The target is a DNA transformation protein from Hydrocarboniphaga: MSTPESGALVARFRELLAADLGPIDTRRAYGAHGLYRAGLMIGLVQDGVLYLKADEQSRASFAEAGLEAFQYGSSPQRRVRLSYFKAPPRLLDDRDEATVWAQRACEAALRTRPANRRI

The starting design is a 72-residue minibinder: QGFVYDPIDYLAEMDEEDQKKGLKMLAYLLEVDPKKYYRFMRELDKLYKAGDIERRKEVIEEGIKEYEKAIQ

Here is the predicted structure of the unmutated complex.
């Protein structure tokens, strides 16, 4: 489901970061807005919240900032954990900080891409 | 490999409807049969890293089919 806040956040992400990351494609995915760079998903926006791709190497940066992984499921004990973490609050108000975190997400996506995308 | 399984990445080639069904199926499986959930995630991770998109999609489609049958 798309909300005005989510649409604005998607537009801001694209506008703010295209100069440093190159063109950012957006499309519906998982009932949310998927954010893609060079065909790799680097983030998603759901209900006005931006989440960024992480991997084993980068998740320490999210943990140090106190940022939680996106979890799916109705049971508090049995939620599916995803490799996407909430972005720092108001990240897109600071271009330099947004660039650092977005580049981190791109690098995580590159490190974890499937083998057929490495050709 | 790390502890992090990547359901979003494993489902990436599915259409949006099947992506949503896939997440629902995984949450259900984790709740009712965690041992099977982790076996399934290990298989998906292996196929993902190997780049075997067609087999990964088949495994996901089979899982969704079993899930839908189970909740009837």
């Amino acid at each position: 489901m798309s909300t005005p806040e989510s649409g604005a956040l998607v537009a801001r992400f694209r506008e703010l970061l295209a100069a440093d990351l190159g063109p950012i494609d957006t499309r519906r995915a998982y009932g949310a807005h998927g954010l893609y760079r060079a065909g790799l998903m680097i983030g998603l926006v759901q209900d006005g919240v931006l989440y960024l791709k992480a991997d084993e190497q980068s998740r320490a940066s999210f943990a140090e900032a106190g940022l939680e992984a996106f979890q799916y499921g109705s049971s508090p004990q049995r939620r599916v954990r995803l490799s996407y973490f909430k972005a720092p609050p108001r990240l897109l108000d600071d271009r330099d900080e947004a660039t650092v975190w977005a580049q981190r997400a791109c690098e995580a996506a590159l490190r974890t891409r499937p083998a057929n995308r490495r050709i | 490999q790390g502890f992090v399984y990547d359901p979003i990445d494993y489902l990436a080639e599915m259409d949006e409807e099947d992506q949503k069904k896939g997440l629902k199926m995984l949450a259900y499986l984790l709740e009712v049969d965690p041992k099977k959930y982790y076996r399934f995630m290990r298989e998906l991770d292996k196929l993902y890293k190997a780049g075997d998109i067609e087999r990964r999609k088949e495994v996901i489609e089979e899982g969704i089919k079993e899930y839908e049958k189970a909740i009837q």

The site combines target strands with loops bearing Tyr30, Tyr72 and the stretch from Arg78 to Ser83. The binder meets it mainly through its opening loop and first two helices. All structures and binding effects here are computed predictions, not measurements.

## Variant 1: position 27

Problem: Binder Ala27, in helix 2, rests against target Tyr72. What does Ala27 to Glu do to the strength of the complex?

Solution: It is predicted to weaken it. Glutamate touches target Gly73 and hydrogen-bonds to the Ser74 backbone, but leaves Tyr72, while binder Leu30 and Tyr48 lose hydrogen bonds. A small nonpolar residue probably fits better.

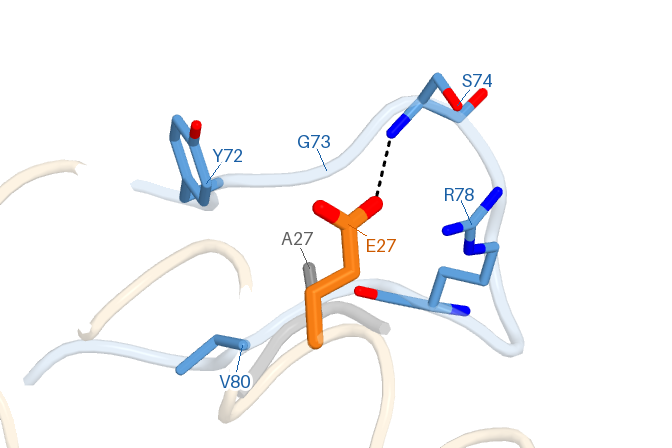
Ala27 to Glu, with the old side chain gray, the new one orange, and target residues including Tyr72 and Ser74 blue. The close-ups each come from a single predicted structure, whose polar contacts are dashed; some don't hold up in repeat predictions, and the text doesn't count them.

## Variant 2: positions 58 and 61

Problem: Binder Glu58 and Glu61, in helix 4, lack steady target contacts. Does changing both to Lys make a stronger binder?

Solution: No, predicted binding is equivalent. Neither lysine engages the target, which likely explains the indifference to charge.

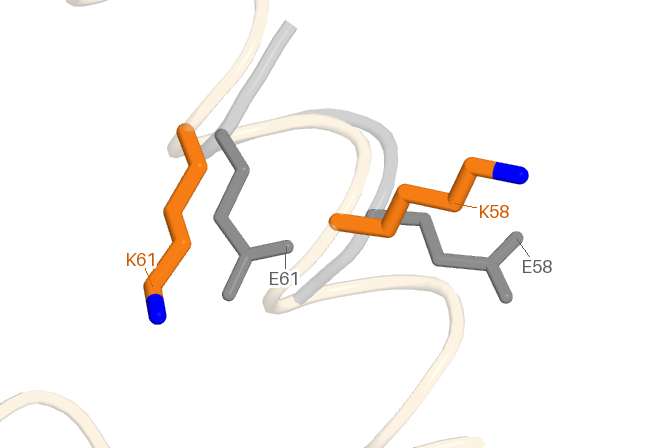
Glu58 to Lys and Glu61 to Lys, with no target residue nearby.

## Variant 3: positions 1 and 16

Problem: Binder Gln1 has no steady partner. Glu16, in helix 2, salt-bridges target Arg28, touches Ala29 and hydrogen-bonds to the Gly31 backbone. What follows from Gln1 to Ser with Glu16 to His?

Solution: Enhanced predicted binding, making this the current lead. Histidine gives up the salt bridge but keeps the hydrogen bond and lies along target Arg28 through Gly31. Binder Ser1 grazes the target, and Glu13 pairs with target Arg117. The ring's broader packing may help, though neither mutation is tested alone.

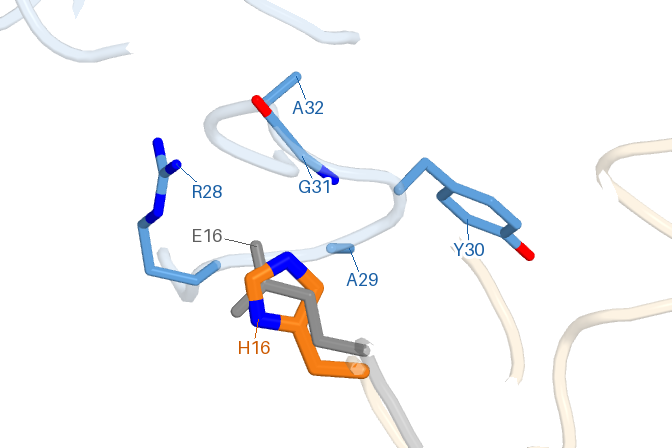
Glu16 to His beside target Arg28 through Ala32.

## Variant 4: position 11

Problem: Binder Leu11, in helix 1, contacts target Tyr30. Does Leu11 to Phe bind more tightly than the current lead?

Solution: No, modelled binding is essentially unchanged. Phenylalanine also meets Tyr30, suggesting either hydrophobic residue serves. Leucine stays.

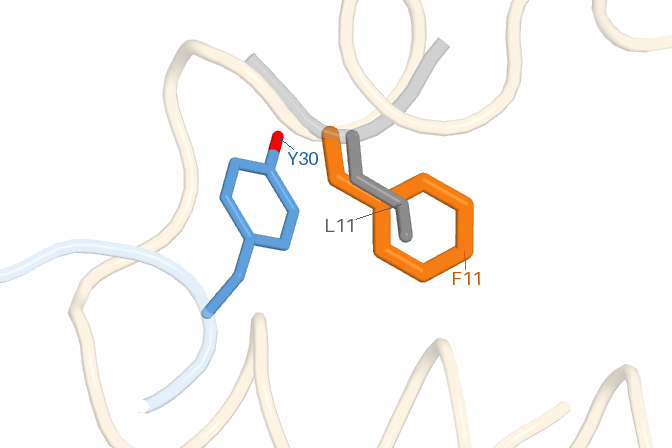
Leu11 to Phe beside target Tyr30.

## Variant 5: positions 6, 11, 19 and 24

Problem: Binder Asp6 hydrogen-bonds to target Ser83, Leu11 and Gln19 meet target Tyr30, and Lys24 starts out against target Tyr72. Would Asp6 to Phe, Leu11 to Ser, Gln19 to Glu and Lys24 to Met cost grip?

Solution: Yes, predicted grip loosens greatly. No reliable pose emerges, so the new contacts are unknown and blame cannot be assigned.

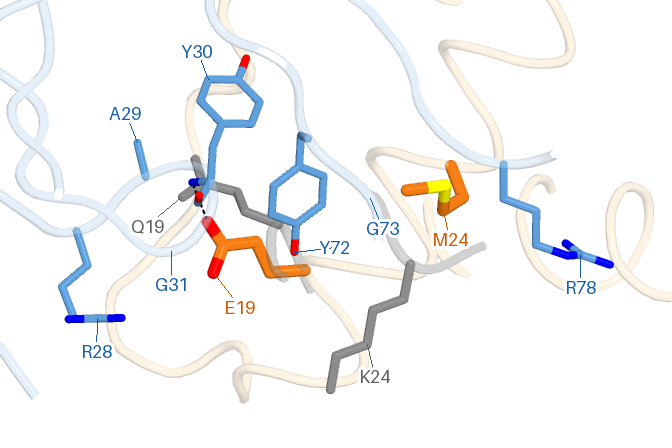
Gln19 to Glu and Lys24 to Met near target Tyr30 and Tyr72.

## Variant 6: position 37

Problem: Binder Tyr37, in helix 3, only brushes target Val80. Is Tyr37 to Leu affinity-enhancing, affinity-reducing or neutral?

Solution: Affinity-reducing, by prediction. Leucine has no steady target contact, but losing so faint a touch hardly explains the result.

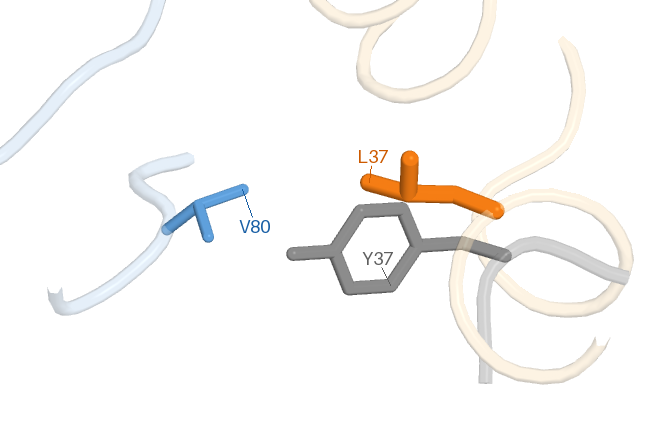
Tyr37 to Leu near target Val80.

## Variant 7: position 26

Problem: Binder Leu26, in helix 2, grazes target Val80. What does Leu26 to Val do to the complex?

Solution: It strengthens it in the model and is carried forward. Valine still only grazes Val80, but binder Val4 now meets target Ser83, and binder Asp6 adds contact with target Leu82 and a hydrogen bond to the Ser83 backbone. The benefit may be an indirect change in seating.

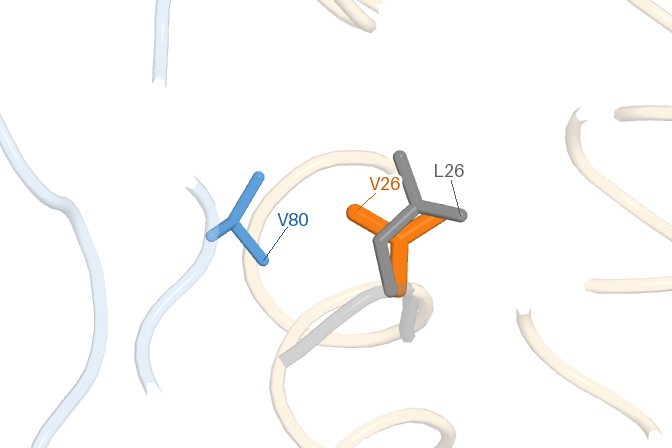
Leu26 to Val near target Val80.

## Variant 8: positions 6, 8, 20 and 34

Problem: Binder Asp6 engages target Lys53, Leu82 and Ser83, while Ile8 nestles among target Tyr30, Met41, Leu82 and Tyr84. Lys20 meets target Tyr30 and Gly31, and Pro34 meets target Arg78. Do Asp6 to Glu, Ile8 to Met, Lys20 to Pro and Pro34 to Glu make a stronger binder?

Solution: No, it is predicted to be far weaker. Glu34 salt-bridges target Arg78, but Glu6 loses target Leu82 and the Ser83 backbone, Met8 trades target Met41 for Leu44, and Pro20 loses target Gly31. Proline may also strain helix 2, though no cause is isolated.

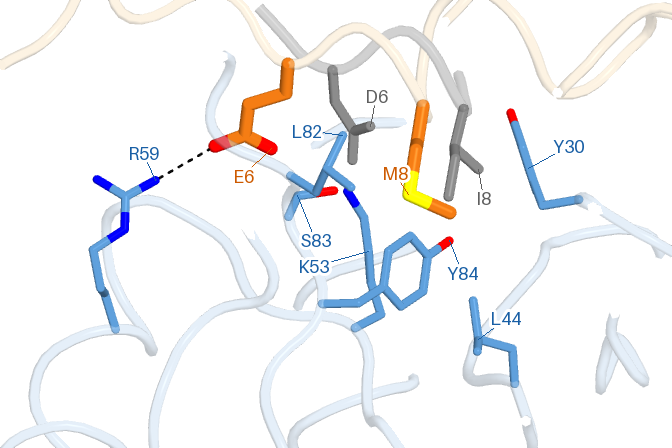
Ile8 to Met and Asp6 to Glu near target Tyr30, Leu44, Lys53 and Ser83.

## Variant 9: positions 3 and 19

Problem: Binder Phe3, in the opening loop, contacts target Asp55, Glu56, Arg59, Ser83 and Phe85. Gln19 touches target Tyr30 and hydrogen-bonds to its backbone. What follows from Phe3 to Met with Gln19 to Ser?

Solution: Reduced predicted binding. Serine preserves the Tyr30 interactions, whereas methionine finds no steady partner, so the missing ring is the likelier cause.

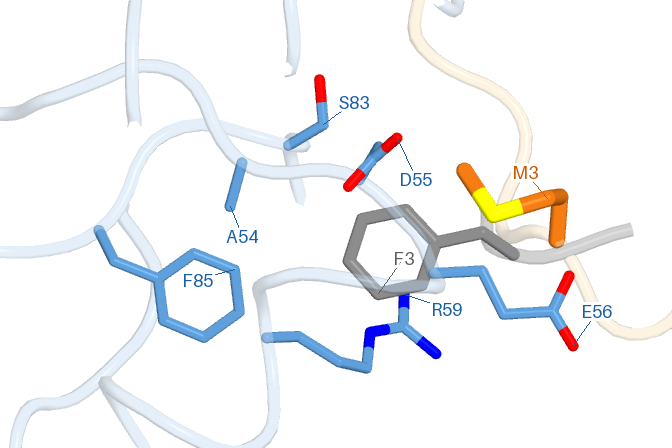
Phe3 to Met near target Asp55, Arg59 and Phe85.

## Variant 10: position 58

Problem: Binder Glu58 sits away from the target. Does Glu58 to Lys alone tighten binding?

Solution: No, computed binding is essentially unchanged, presumably because lysine is also out of reach. Glutamate stays.

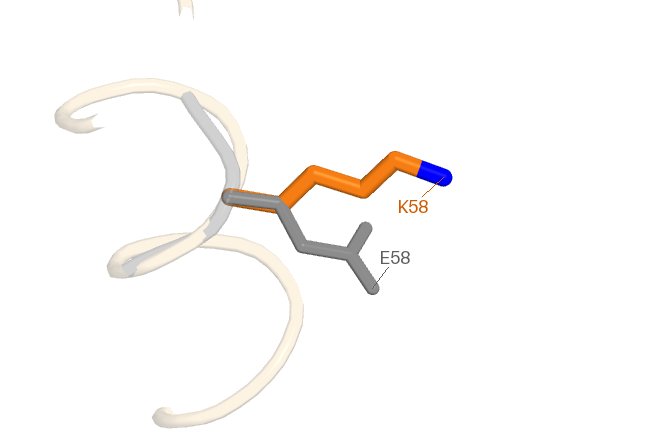
Glu58 to Lys, with no target residue nearby.

## Variant 11: positions 12 and 48

Problem: Binder Ala12 hydrogen-bonds through its backbone to target Tyr30. Tyr48, in helix 3, bonds to the target Thr112 backbone and touches Pro114. Would Ala12 to Leu with Tyr48 to Phe cost grip?

Solution: Yes, predicted grip loosens sharply. Leu12 keeps its bond and reaches target Met41. Phe48 touches target Arg113 and Pro114 but loses the Thr112 bond. The missing hydroxyl, crowding by leucine, or both could be responsible.

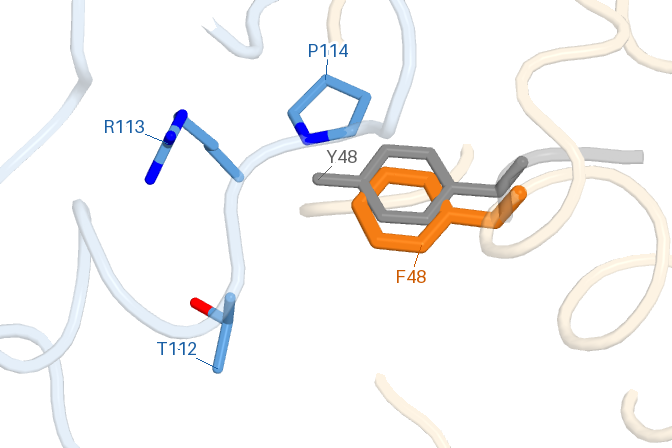
Tyr48 to Phe beside target Thr112, Arg113 and Pro114.

## Variant 12: positions 6 and 34

Problem: Binder Asp6, in the opening loop, engages target Lys53, Leu82 and Ser83. Pro34, in helix 3, touches target Arg78. How would you classify Asp6 to Glu with Pro34 to Glu?

Solution: Strongly affinity-reducing in the model. Glu34 salt-bridges target Arg78, but Glu6 holds no steady contact. Its extra length may unsettle the loop in this sequence.

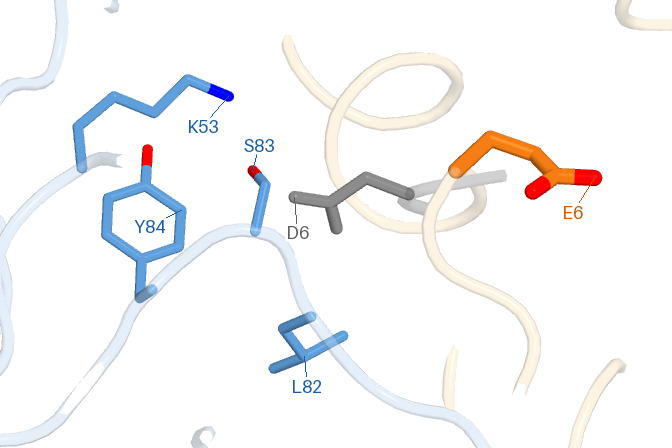
Asp6 to Glu near target Lys53, Leu82 and Ser83.

## Variant 13: positions 6 and 8

Problem: Binder Asp6 holds target Lys53 and Ser83, and Ile8, in helix 1, fills the neighboring hydrophobic patch. What do Asp6 to Glu and Ile8 to Val do to the complex?

Solution: They are predicted to weaken it. Glu6 keeps both partners but loses the bond to the target Ser83 backbone, and Val8 misses target Met41. Poorer filling of the patch may contribute.

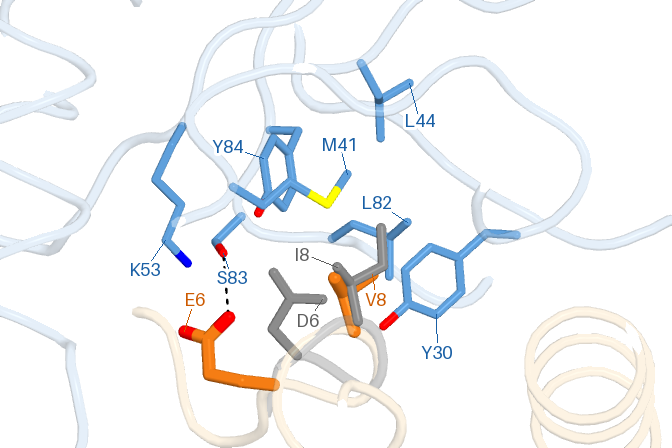
Ile8 to Val and Asp6 to Glu near target Tyr30, Met41 and Lys53.

## Variant 14: positions 2, 6, 9 and 34

Problem: Binder Gly2 has no steady partner, Asp6 and Asp9 both salt-bridge target Lys53, and Pro34 touches target Arg78. Do Gly2 to Ser, Asp6 to Glu, Asp9 to Gly and Pro34 to Glu make a stronger binder?

Solution: Yes, stronger by prediction, and all four enter the current lead. Ser2 hydrogen-bonds to target Arg59, Glu6 holds target Lys53 and Ser83, Glu34 pairs with target Arg78, and Gly9 has no steady contact. The two glutamates alone fare badly, so Ser2, Gly9 or both make the difference. Perhaps removing Asp9 relieves repulsion and leaves the lysine to Glu6.

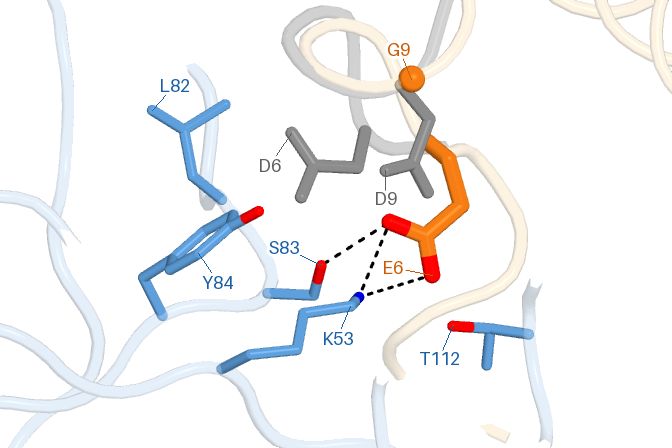
Asp6 to Glu and Asp9 to Gly near target Lys53 and Ser83.

## Variant 15: positions 6 and 8

Problem: Binder Glu6 holds target Lys53 and Ser83, and Ile8 contacts target Tyr30, Met41, Leu82 and Tyr84. What follows from Glu6 to Ile with Ile8 to Tyr?

Solution: Greatly reduced predicted binding, with no trustworthy pose. Isoleucine cannot form the salt bridge and tyrosine may overfill the patch, but either explanation is an inference.

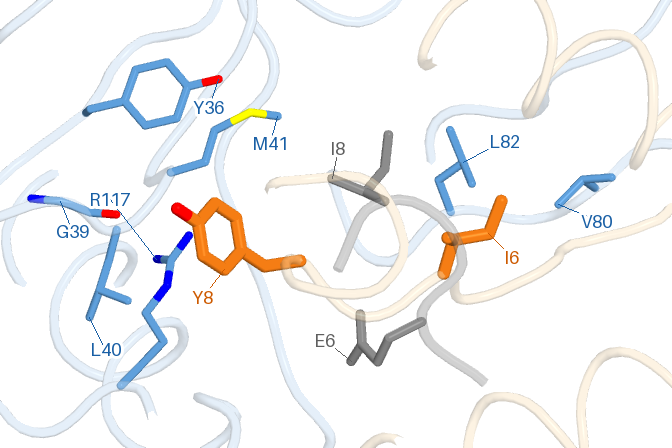
Ile8 to Tyr and Glu6 to Ile, laid onto the earlier design's pose, near target Met41, Val80 and Leu82.

## Variant 16: position 30

Problem: Binder Leu30, in helix 2, lies against target Arg78, Arg79 and Val80. Does Leu30 to Ile bind more tightly?

Solution: No, predicted binding is weaker. Of those partners, isoleucine keeps only Arg78, suggesting that branching nearer the backbone fits this loop less well.

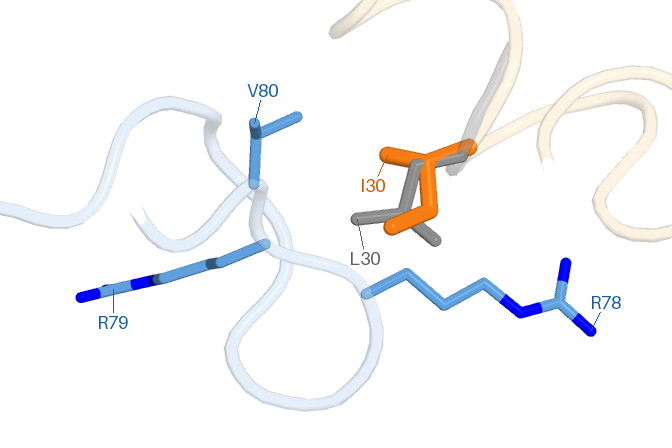
Leu30 to Ile beside target Arg78, Arg79 and Val80.

## What the target wants

The best design is variant 14, predicted to bind far better than the start: SSFVYEPIGYLAEMDHEDQKKGLKMVAYLLEVDEKKYYRFMRELDKLYKAGDIERRKEVIEEGIKEYEKAIQ

It carries Gln1 to Ser, Gly2 to Ser, Asp6 to Glu, Asp9 to Gly, Glu16 to His, Leu26 to Val and Pro34 to Glu.

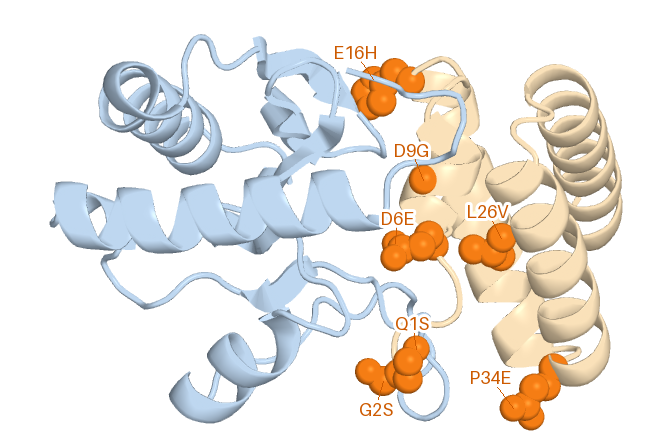
The final complex, with the target pale blue, the binder pale orange and changed side chains as orange spheres.

The predictions favor a binder that surrounds target Tyr30, with isoleucine at 8, a hydrophobic residue at 11 and probably histidine at 16. Elsewhere they favor an aromatic ring at 3, valine at 26, small alanine at 27, leucine at 30 and tyrosine at 37. Polar contacts complete the modelled interface: an acid at 6 for target Lys53 and Ser83, and hydroxyls at 2 and 48 for target Arg59 and Thr112. Several of these preferences rest on combined mutations, and glutamates at 6 and 34 are favored only alongside binder Ser2 and Gly9.

The predictions argue against glutamate at 27, isoleucine at 30 and, less certainly, nonpolar residues at 6, replacements for Ile8 and proline within helix 2. Reversing charges at 58 and 61, away from the target, is expected to gain nothing.